Interviewer: The target is a nicotinamidase-related amidase from Actinomycetes: MTTALILIDLQEWVVERYAPDGGTAAARAAERARRSFRRSGDLVVHVRHLALDGSDGGPGSATTRFVDEVTVEDGEPVVDKYDRSAFAGTALHDTLRAHAVDDVVLAGLVTEGGIASTAVDALRLGYEVSVLLPAIAANTPEGHRRTLDDLRDRGVTLRA

The starting design is a 64-residue minibinder: MTEEEFEKLLESDLPPEEIAKKIFKVFDENSFGSDEFLKRLFLKAVKYFKDKGVEELAKQIPYV

Backbone model:
């Protein structure tokens, strides 16, 4: 089983706008997971959301940068997305296939958005899917609970 | 909510601030809607807020 860690939207503007209460804590947990995956020789992919309406300042803007809590090292691809799913319109699937990945662990922001949409796409594409609970944060507590219940019912493993 | 129901919401006589609250709830409740469906709703909502002079409310839609 070949596993990749996928870090979704751990960016300053996303934390500030959509996950102000839990986003920084999720980013710290994601950094701990990143280090663990790197020690194991497993792939780490960083996903960066770029706003369709340009409200984030657009590509190359300082506001789109990843939070200080998360390191991007050599050998960790960065994938830009404009839709909720990290697979939609991106090279993520091709990247994972090139590394023979069959199991994905999701972390990042936000539970009811990019996490949910990416998890559903990953299942449809045939991946085993886990969500790393300490390393996700939601826009609302109710959205968090509802989304996680739905993901579990779909066969996503929720990891403490 | 269907796309037609969403369009009727945007055409209602409610104040833009009240419509905004309903829009935010739609996106929260439709986490598992198809990405294409949610994208169409997002773009309609952005246009609505722009047309009403309250474009900053579009930034609160959790489309990430």
């Amino acid at each position: 089983m070949t596993t990749a860690l996928i870090l979704i939207d751990l960016q300053e503007w996303v934390v500030e706008r959509y996950a102000p209460d839990g986003g920084t804590a999720a980013a710290r947990a994601a950094e701990r997971a990143r280090r663990s995956f790197r020690r194991s020789g497993d792939l780490v992919v960083h996903v960066r959301h770029l706003a369709l309406d340009g409200s984030d300042g657009g590509p190359g803007s300082a506001t789109t940068r990843f939070v200080d809590e998360v390191t991007v090292e050599d050998g960790e691809p960065v994938v830009d997305k404009y839709d909720r799913s990290a697979f939609a319109g991106t090279a993520l699937h091709d990247t994972l296939r090139a590394h023979a990945v069959d199991d994905v662990v999701l972390a990042g922001l936000v539970t009811e958005g990019g996490i949910a949409s990416t998890a559903v796409d990953a299942l449809r594409l045939g991946y085993e899917v886990s969500v790393l609970l300490p390393a996700i944060a939601a826009n609302t507590p109710e959205g968090h609970r509802r989304t996680l219940d739905d993901l579990r019912d779909r066969g996503v493993t929720l990891r403490a | 909510m269907t796309e037609e129901e969403f369009e009727k919401l945007l055409e209602s006589d409610l104040p833009p601030e009240e419509i905004a609250k309903k829009i935010f709830k739609v996106f929260d409740e439709n986490s598992f809607g198809s990405d294409e469906f949610l994208k169409r709703l997002f773009l309609k909502a952005v246009k609505y807020f722009k047309d009403k002079g309250v474009e900053e409310l579009a930034k609160q839609i959790p489309y990430v």

What is the site like?

Designer: The target offers nonpolar side chains such as Trp13, Tyr18, Leu52 and Leu151 among charged ones such as Asp53, Asp83, Arg84 and Asp150. All the structures and binding effects here come from computation, not measurement.

Interviewer: The first step makes Leu38Gln, Lys59Leu and Val64Met in the binder. What do the original residues touch?

Designer: The start has no reliable placement, so their contacts are unknown. The trio is predicted to be harmful. The variant is also unplaced, leaving the cause unclear.

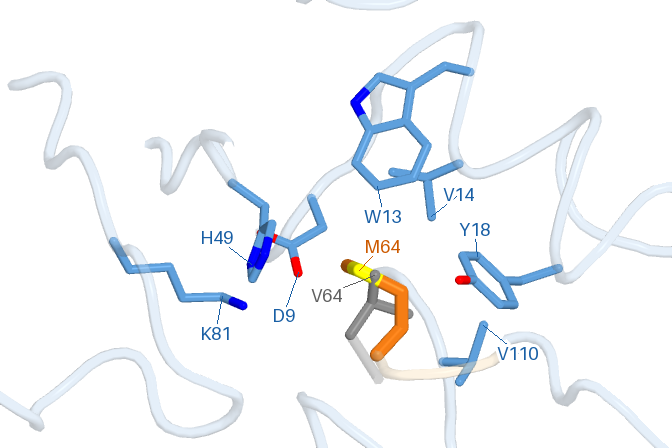
Val64Met near target Trp13, Tyr18 and His49, with the old side chain gray, the new one orange and target residues blue. Only one of the repeated predictions is pictured each time, with dashes for its possible hydrogen bonds; some don't hold up in repeat predictions, and the text doesn't count them.

Interviewer: What about Lys39Gln, in helix 3, again with no known contacts?

Designer: It is predicted to be harmful, with no dependable pose to explain why. The start remains the current lead.

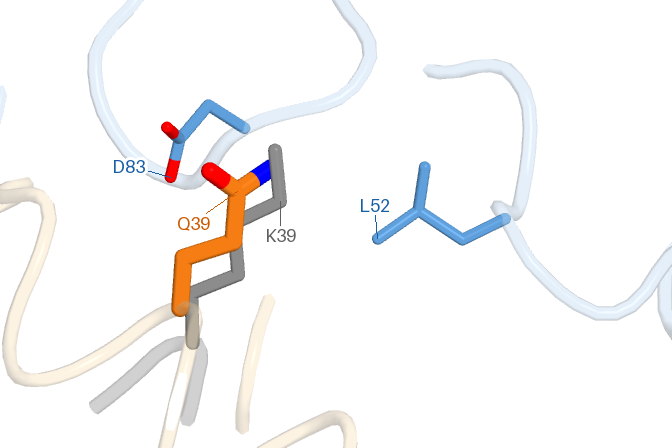
Lys39Gln near target Leu52 and Asp83.

Interviewer: And Phe32Arg, putting a charge in a loop?

Designer: That is predicted to be harmless but no improvement. The binder still has no settled position, and Phe32 stays.

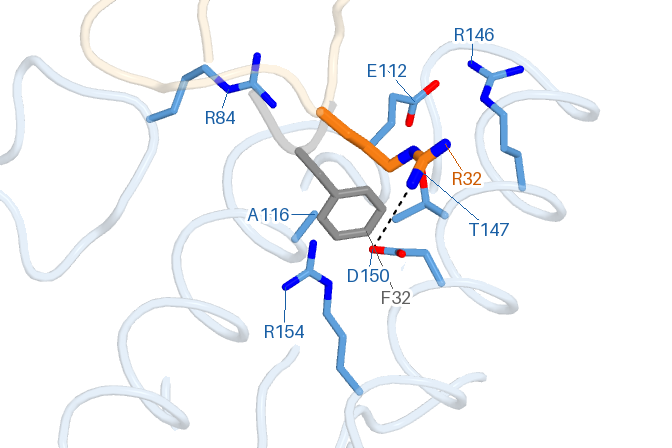
Phe32Arg near target Ala116, Asp150 and Arg154.

Interviewer: Next door, Ser31Ala removes a hydroxyl with no known partner. What happens?

Designer: It is predicted to be very helpful and gives the new current lead. The binder now sits convincingly, with Ala31 against target Glu112 and Thr147 and its backbone hydrogen-bonded to target Arg84. A small side chain may suit this close approach, though serine is small too, so size cannot explain the gain.

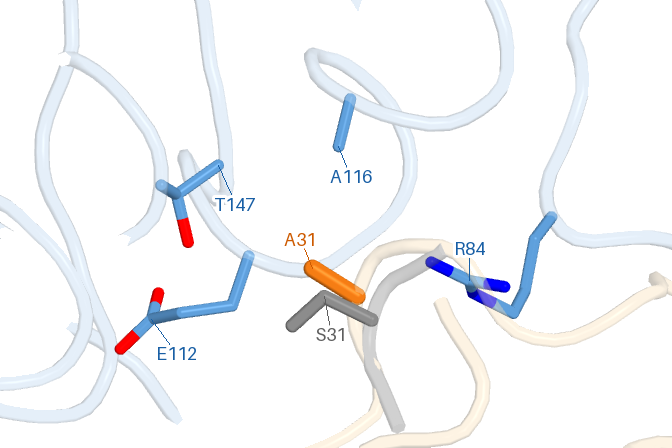
Ser31Ala near target Arg84, Glu112 and Thr147.

Interviewer: Phe32 now rests on target Ala116, Val120, Thr147, Asp150, Leu151 and Arg154. How does Phe32Leu fare?

Designer: The swap is predicted to be harmful and is dropped. Leucine loses target Ala116 and Thr147. Elsewhere, binder Lys39 gains contact with target Asp83, but binder Phe24 leaves target Asn139 and Thr140, and binder Asp28 loses its hydrogen bond to that threonine. The smaller side chain may shift how the binder sits.

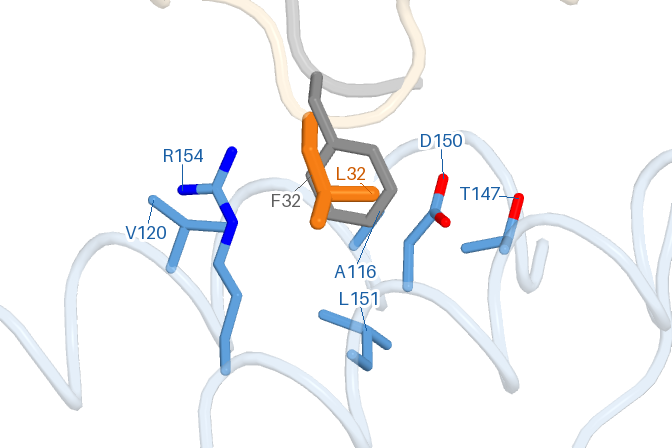
Phe32Leu near target Ala116, Val120 and Leu151.

Interviewer: What do Asp28Leu, Asp35Asn and Tyr63Val do together?

Designer: Binder Asp28 hydrogen-bonds to target Asn139 and Thr140 and forms a salt bridge with target Arg146. Binder Asp35 pairs with target Arg84, while binder Tyr63 lies against that arginine and hydrogen-bonds to target Asp83. Replacing all three is predicted to be very harmful. The pose becomes uncertain, plausibly through lost polar pairings, but no single mutation can be blamed.

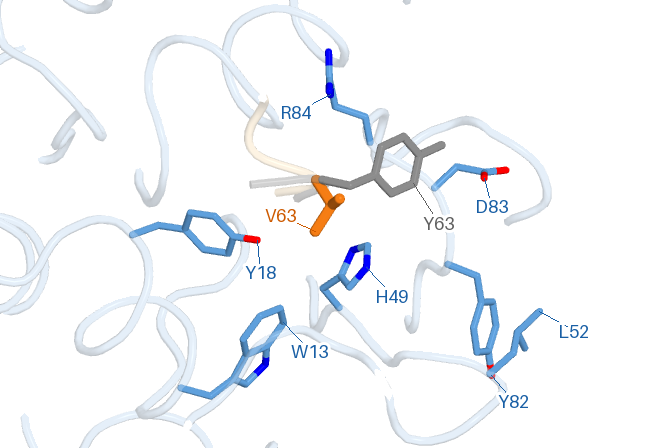
Tyr63Val near target His49, Asp83 and Arg84.

Interviewer: And Glu29Ile, Leu43Phe and Val64Ala?

Designer: Glu29 grazes target Arg146, and Leu43 meets target Leu52. The terminal Val64 nestles against target Trp13, Tyr18 and His49, with a backbone hydrogen bond to target Gly114. This set is predicted to be very harmful, leaving no clear pose. Alanine may underfill the aromatic pocket, though the other mutations could contribute.

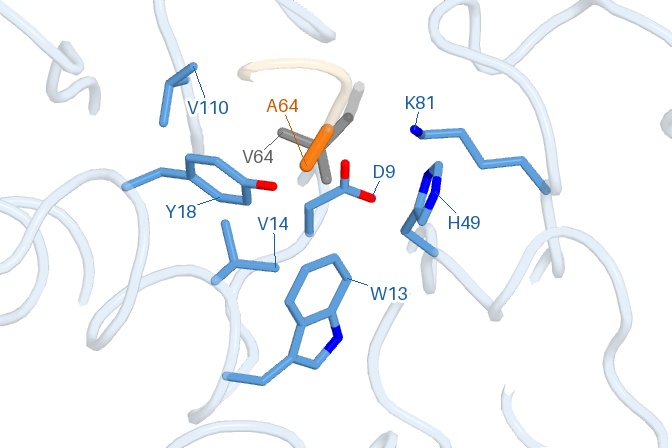
Val64Ala near target Trp13, Tyr18 and His49.

Interviewer: What about Glu11Phe, Phe32Leu and Ala58Thr?

Designer: Glu11, in helix 1, has no lasting target contact. Phe32 covers the patch around target Leu151, and Ala58, in helix 4, brushes target Asp53. The combination is predicted to be helpful and becomes the current lead.

Thr58 hydrogen-bonds to target Asp53, Leu32 touches target Ala116, Asp150, Leu151 and Arg154, and Phe11 finds no steady partner. The new hydroxyl is a plausible contributor, since Phe32Leu alone does harm, but its effect is not isolated.

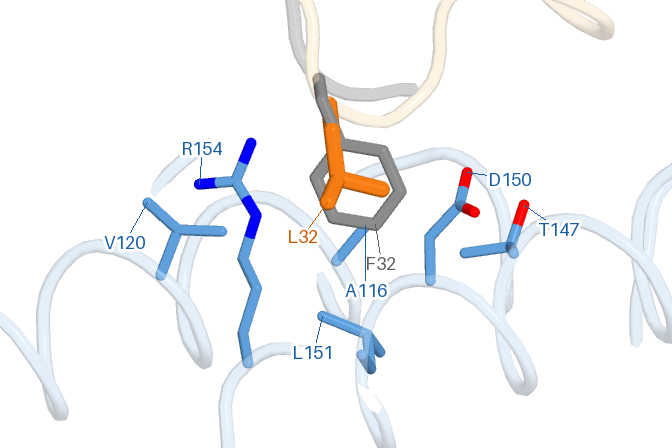
Phe32Leu near target Ala116, Asp150, Leu151 and Arg154.

Interviewer: Next come Phe27Tyr, Lys59Tyr and Val64Arg.

Designer: Phe27 skims target Glu112, Lys59 lies along target Arg17 and Ser55, and Val64 occupies its pocket. The step is predicted to be very harmful, and the placement becomes unreliable. A long, charged arginine probably fits poorly where valine sits, although it is only one of three suspects.

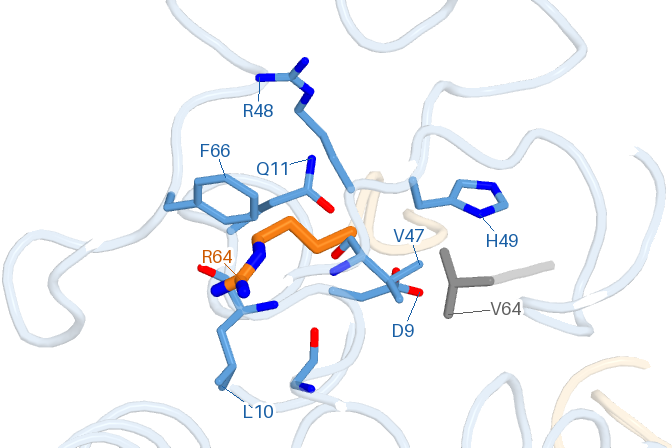
Val64Arg laid onto the earlier design's pose, near target Asp9, Val47 and His49.

Interviewer: Phe42, in helix 3, contacts target Leu52 and Asp53. What does Phe42Tyr do?

Designer: Adding the hydroxyl is predicted to be harmful. Tyr42 keeps only target Leu52, and binder Asp28 loses its packing against target Glu112 and its hydrogen bonds to target Asn139 and Thr140. Accommodating the polar tip may tilt the binder.

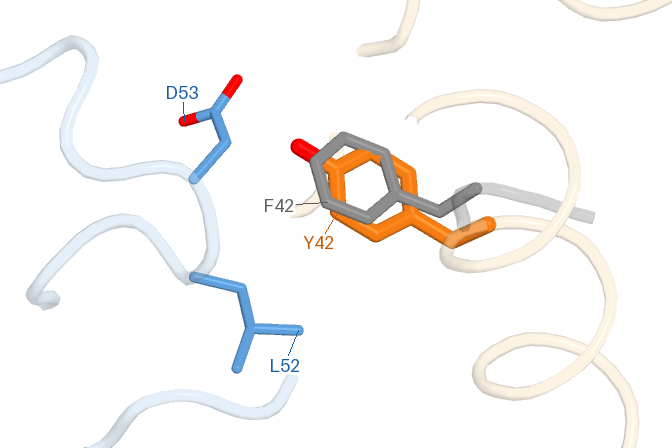
Phe42Tyr near target Leu52 and Asp53.

Interviewer: Glu29, in helix 2, only just reaches target Arg146. And Glu29Arg?

Designer: Reversing that charge is predicted to be very harmful, and no trustworthy pose remains. Repulsion from the target arginine is a possible cause, since charges interact even without close packing.

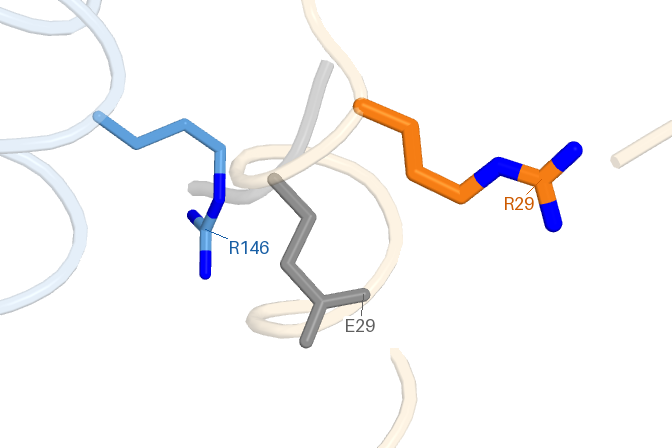
Glu29Arg laid onto the earlier design's pose, near target Arg146.

Interviewer: Val64Ile adds one carbon against target Trp13, Tyr18 and His49. How does it fare?

Designer: It is predicted to be very harmful. Ile64 keeps the backbone bond to target Gly114 but trades target Trp13 for target Val14, while binder Lys59 loses target Ser55. The pocket seems sensitive to shape, though these modest shifts hardly explain so large an effect.

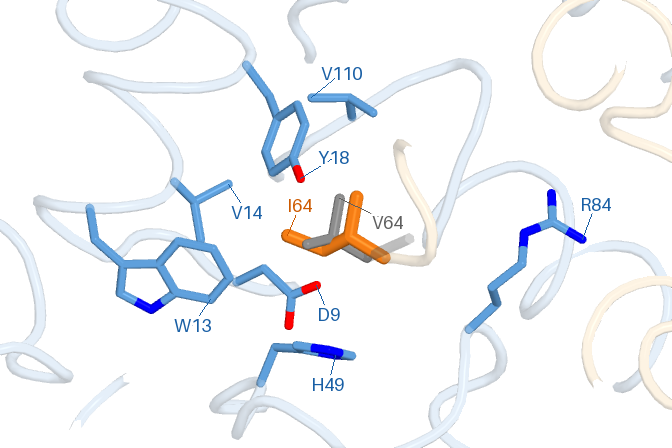
Val64Ile near target Trp13, Val14 and Tyr18.

Interviewer: Ala31 sits against target Glu112 and Thr147. What if Ala31Ser restores the serine?

Designer: The reversal is predicted to be harmless, with no real gain, so Ala31 stays. Serine keeps those contacts and adds a hydrogen bond to target Thr147, while binder Lys59 loses target Ser55. Alanine's earlier advantage apparently depends on the surrounding sequence.

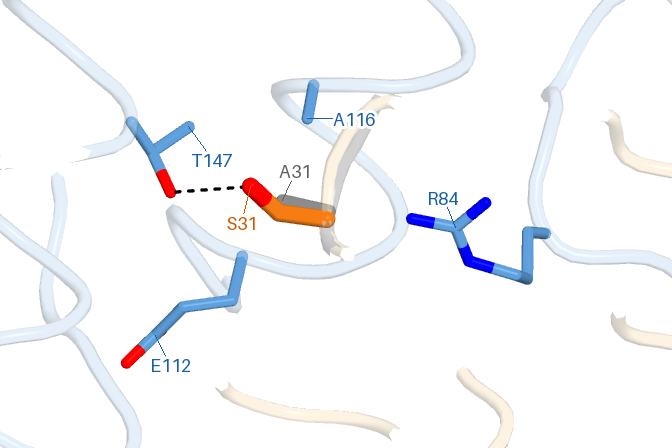
Ala31Ser near target Arg84, Glu112 and Thr147.

Interviewer: How about Glu29Ala, Lys59Tyr and Ile61Tyr?

Designer: Glu29 borders target Arg146, and the backbones of Lys59 and Ile61 hydrogen-bond to target Tyr18. Together the mutations are predicted to be very harmful, with no definite placement. Two new rings might crowd that tyrosine, or the lost negative charge might matter.

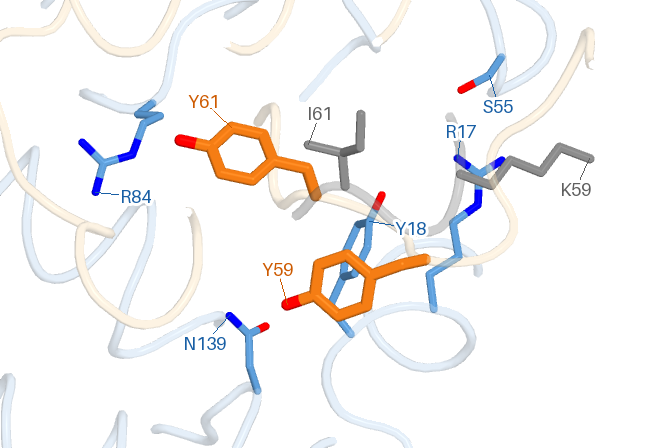
Lys59Tyr and Ile61Tyr laid onto the earlier design's pose, near target Arg17, Tyr18 and Ser55.

Interviewer: And Ala31Asp, Leu32Tyr and Gln60Trp?

Designer: Ala31 adjoins target Glu112, Leu32 covers target Leu151, and Gln60 lightly touches target Tyr18. This step is predicted to be very harmful and leaves the pose unresolved. Aspartate may repel the target glutamate, but the two larger aromatics could also interfere.

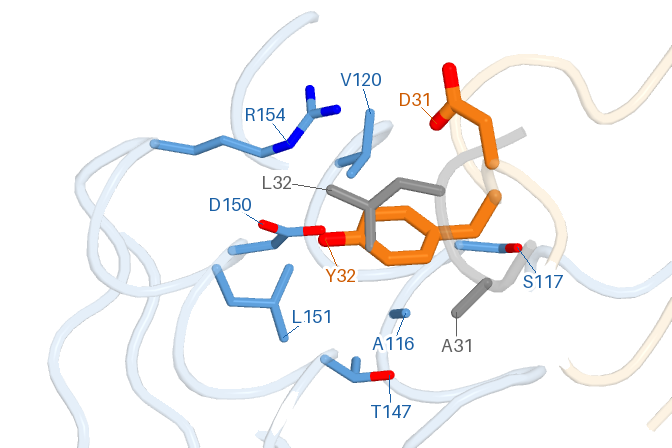
Leu32Tyr and Ala31Asp near target Ala116, Thr147 and Asp150.

Interviewer: Leu32 meets target Ala116, Asp150, Leu151 and Arg154. What about Leu32Glu alone?

Designer: Glutamate there is predicted to be very harmful. The binder has no convincing placement. Losing nonpolar packing and bringing a negative charge near target Asp150 probably outweigh any attraction to target Arg154.

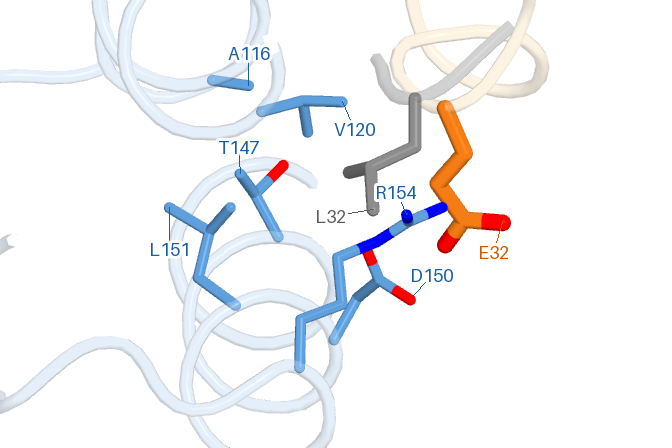
Leu32Glu near target Asp150, Leu151 and Arg154.

Interviewer: What follows from Asn30Tyr, Leu32Val and Leu38Phe?

Designer: Asn30 grazes target Arg84, Leu38 leans on it, and Leu32 holds its usual patch. The three are predicted to be very harmful, with no dependable pose. Valine may reach too little of the patch, or the rings may crowd the arginine.

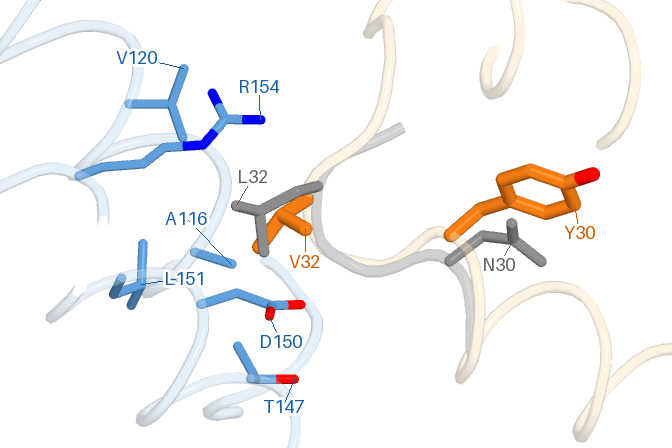
Leu32Val and Asn30Tyr laid onto the earlier design's pose, near target Ala116, Thr147 and Leu151.

Interviewer: And Leu32Ile, Leu38Tyr and Val64Ile, where the old residues touch target Leu151, Arg84 and Trp13, respectively?

Designer: That is predicted to be very harmful, and the pose is again uncertain. Val64Ile does great harm alone, so this says little about the other two.

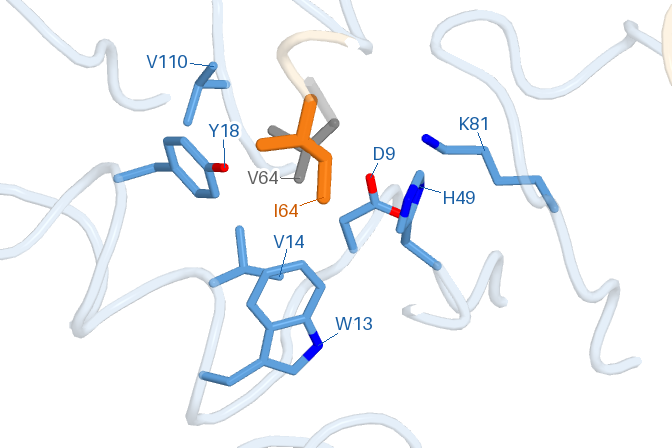
Val64Ile near target Trp13, Tyr18 and His49.

Interviewer: Which design comes out best overall?

Designer: The one carrying Glu11Phe, Ser31Ala, Phe32Leu and Ala58Thr: MTEEEFEKLLFSDLPPEEIAKKIFKVFDENALGSDEFLKRLFLKAVKYFKDKGVEELTKQIPYV

It is predicted to bind far better than the start, with a confidently modelled interface.

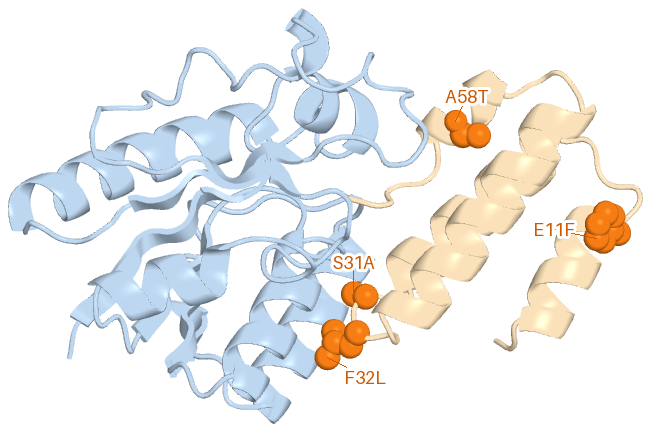
The final complex, with the target pale blue, the binder pale orange and side chains that differ from the start as orange spheres.

Interviewer: So what does this target want from a binder?

Designer: The predictions favor valine at binder position 64, against target Trp13, Tyr18 and His49. They favor a small residue at 31, alanine or, in the final sequence, serine. Position 32 suits a sizable nonpolar side chain beside target Leu151, with phenylalanine beating leucine in the only direct comparison. Phenylalanine is preferred at 42, against target Leu52, and glutamate at 29, near target Arg146.

The modelled polar network also looks worth keeping, although its parts are not tested singly in this pose. Binder Asp35 pairs with target Arg84, binder Lys39 and Tyr63 with target Asp83, binder Thr58 with target Asp53, and binder Asp28 with target Asn139 and Thr140.

The predictions argue against arginine at binder position 29 and glutamate at 32, and even against an extra hydroxyl at 42 or one more carbon at 64.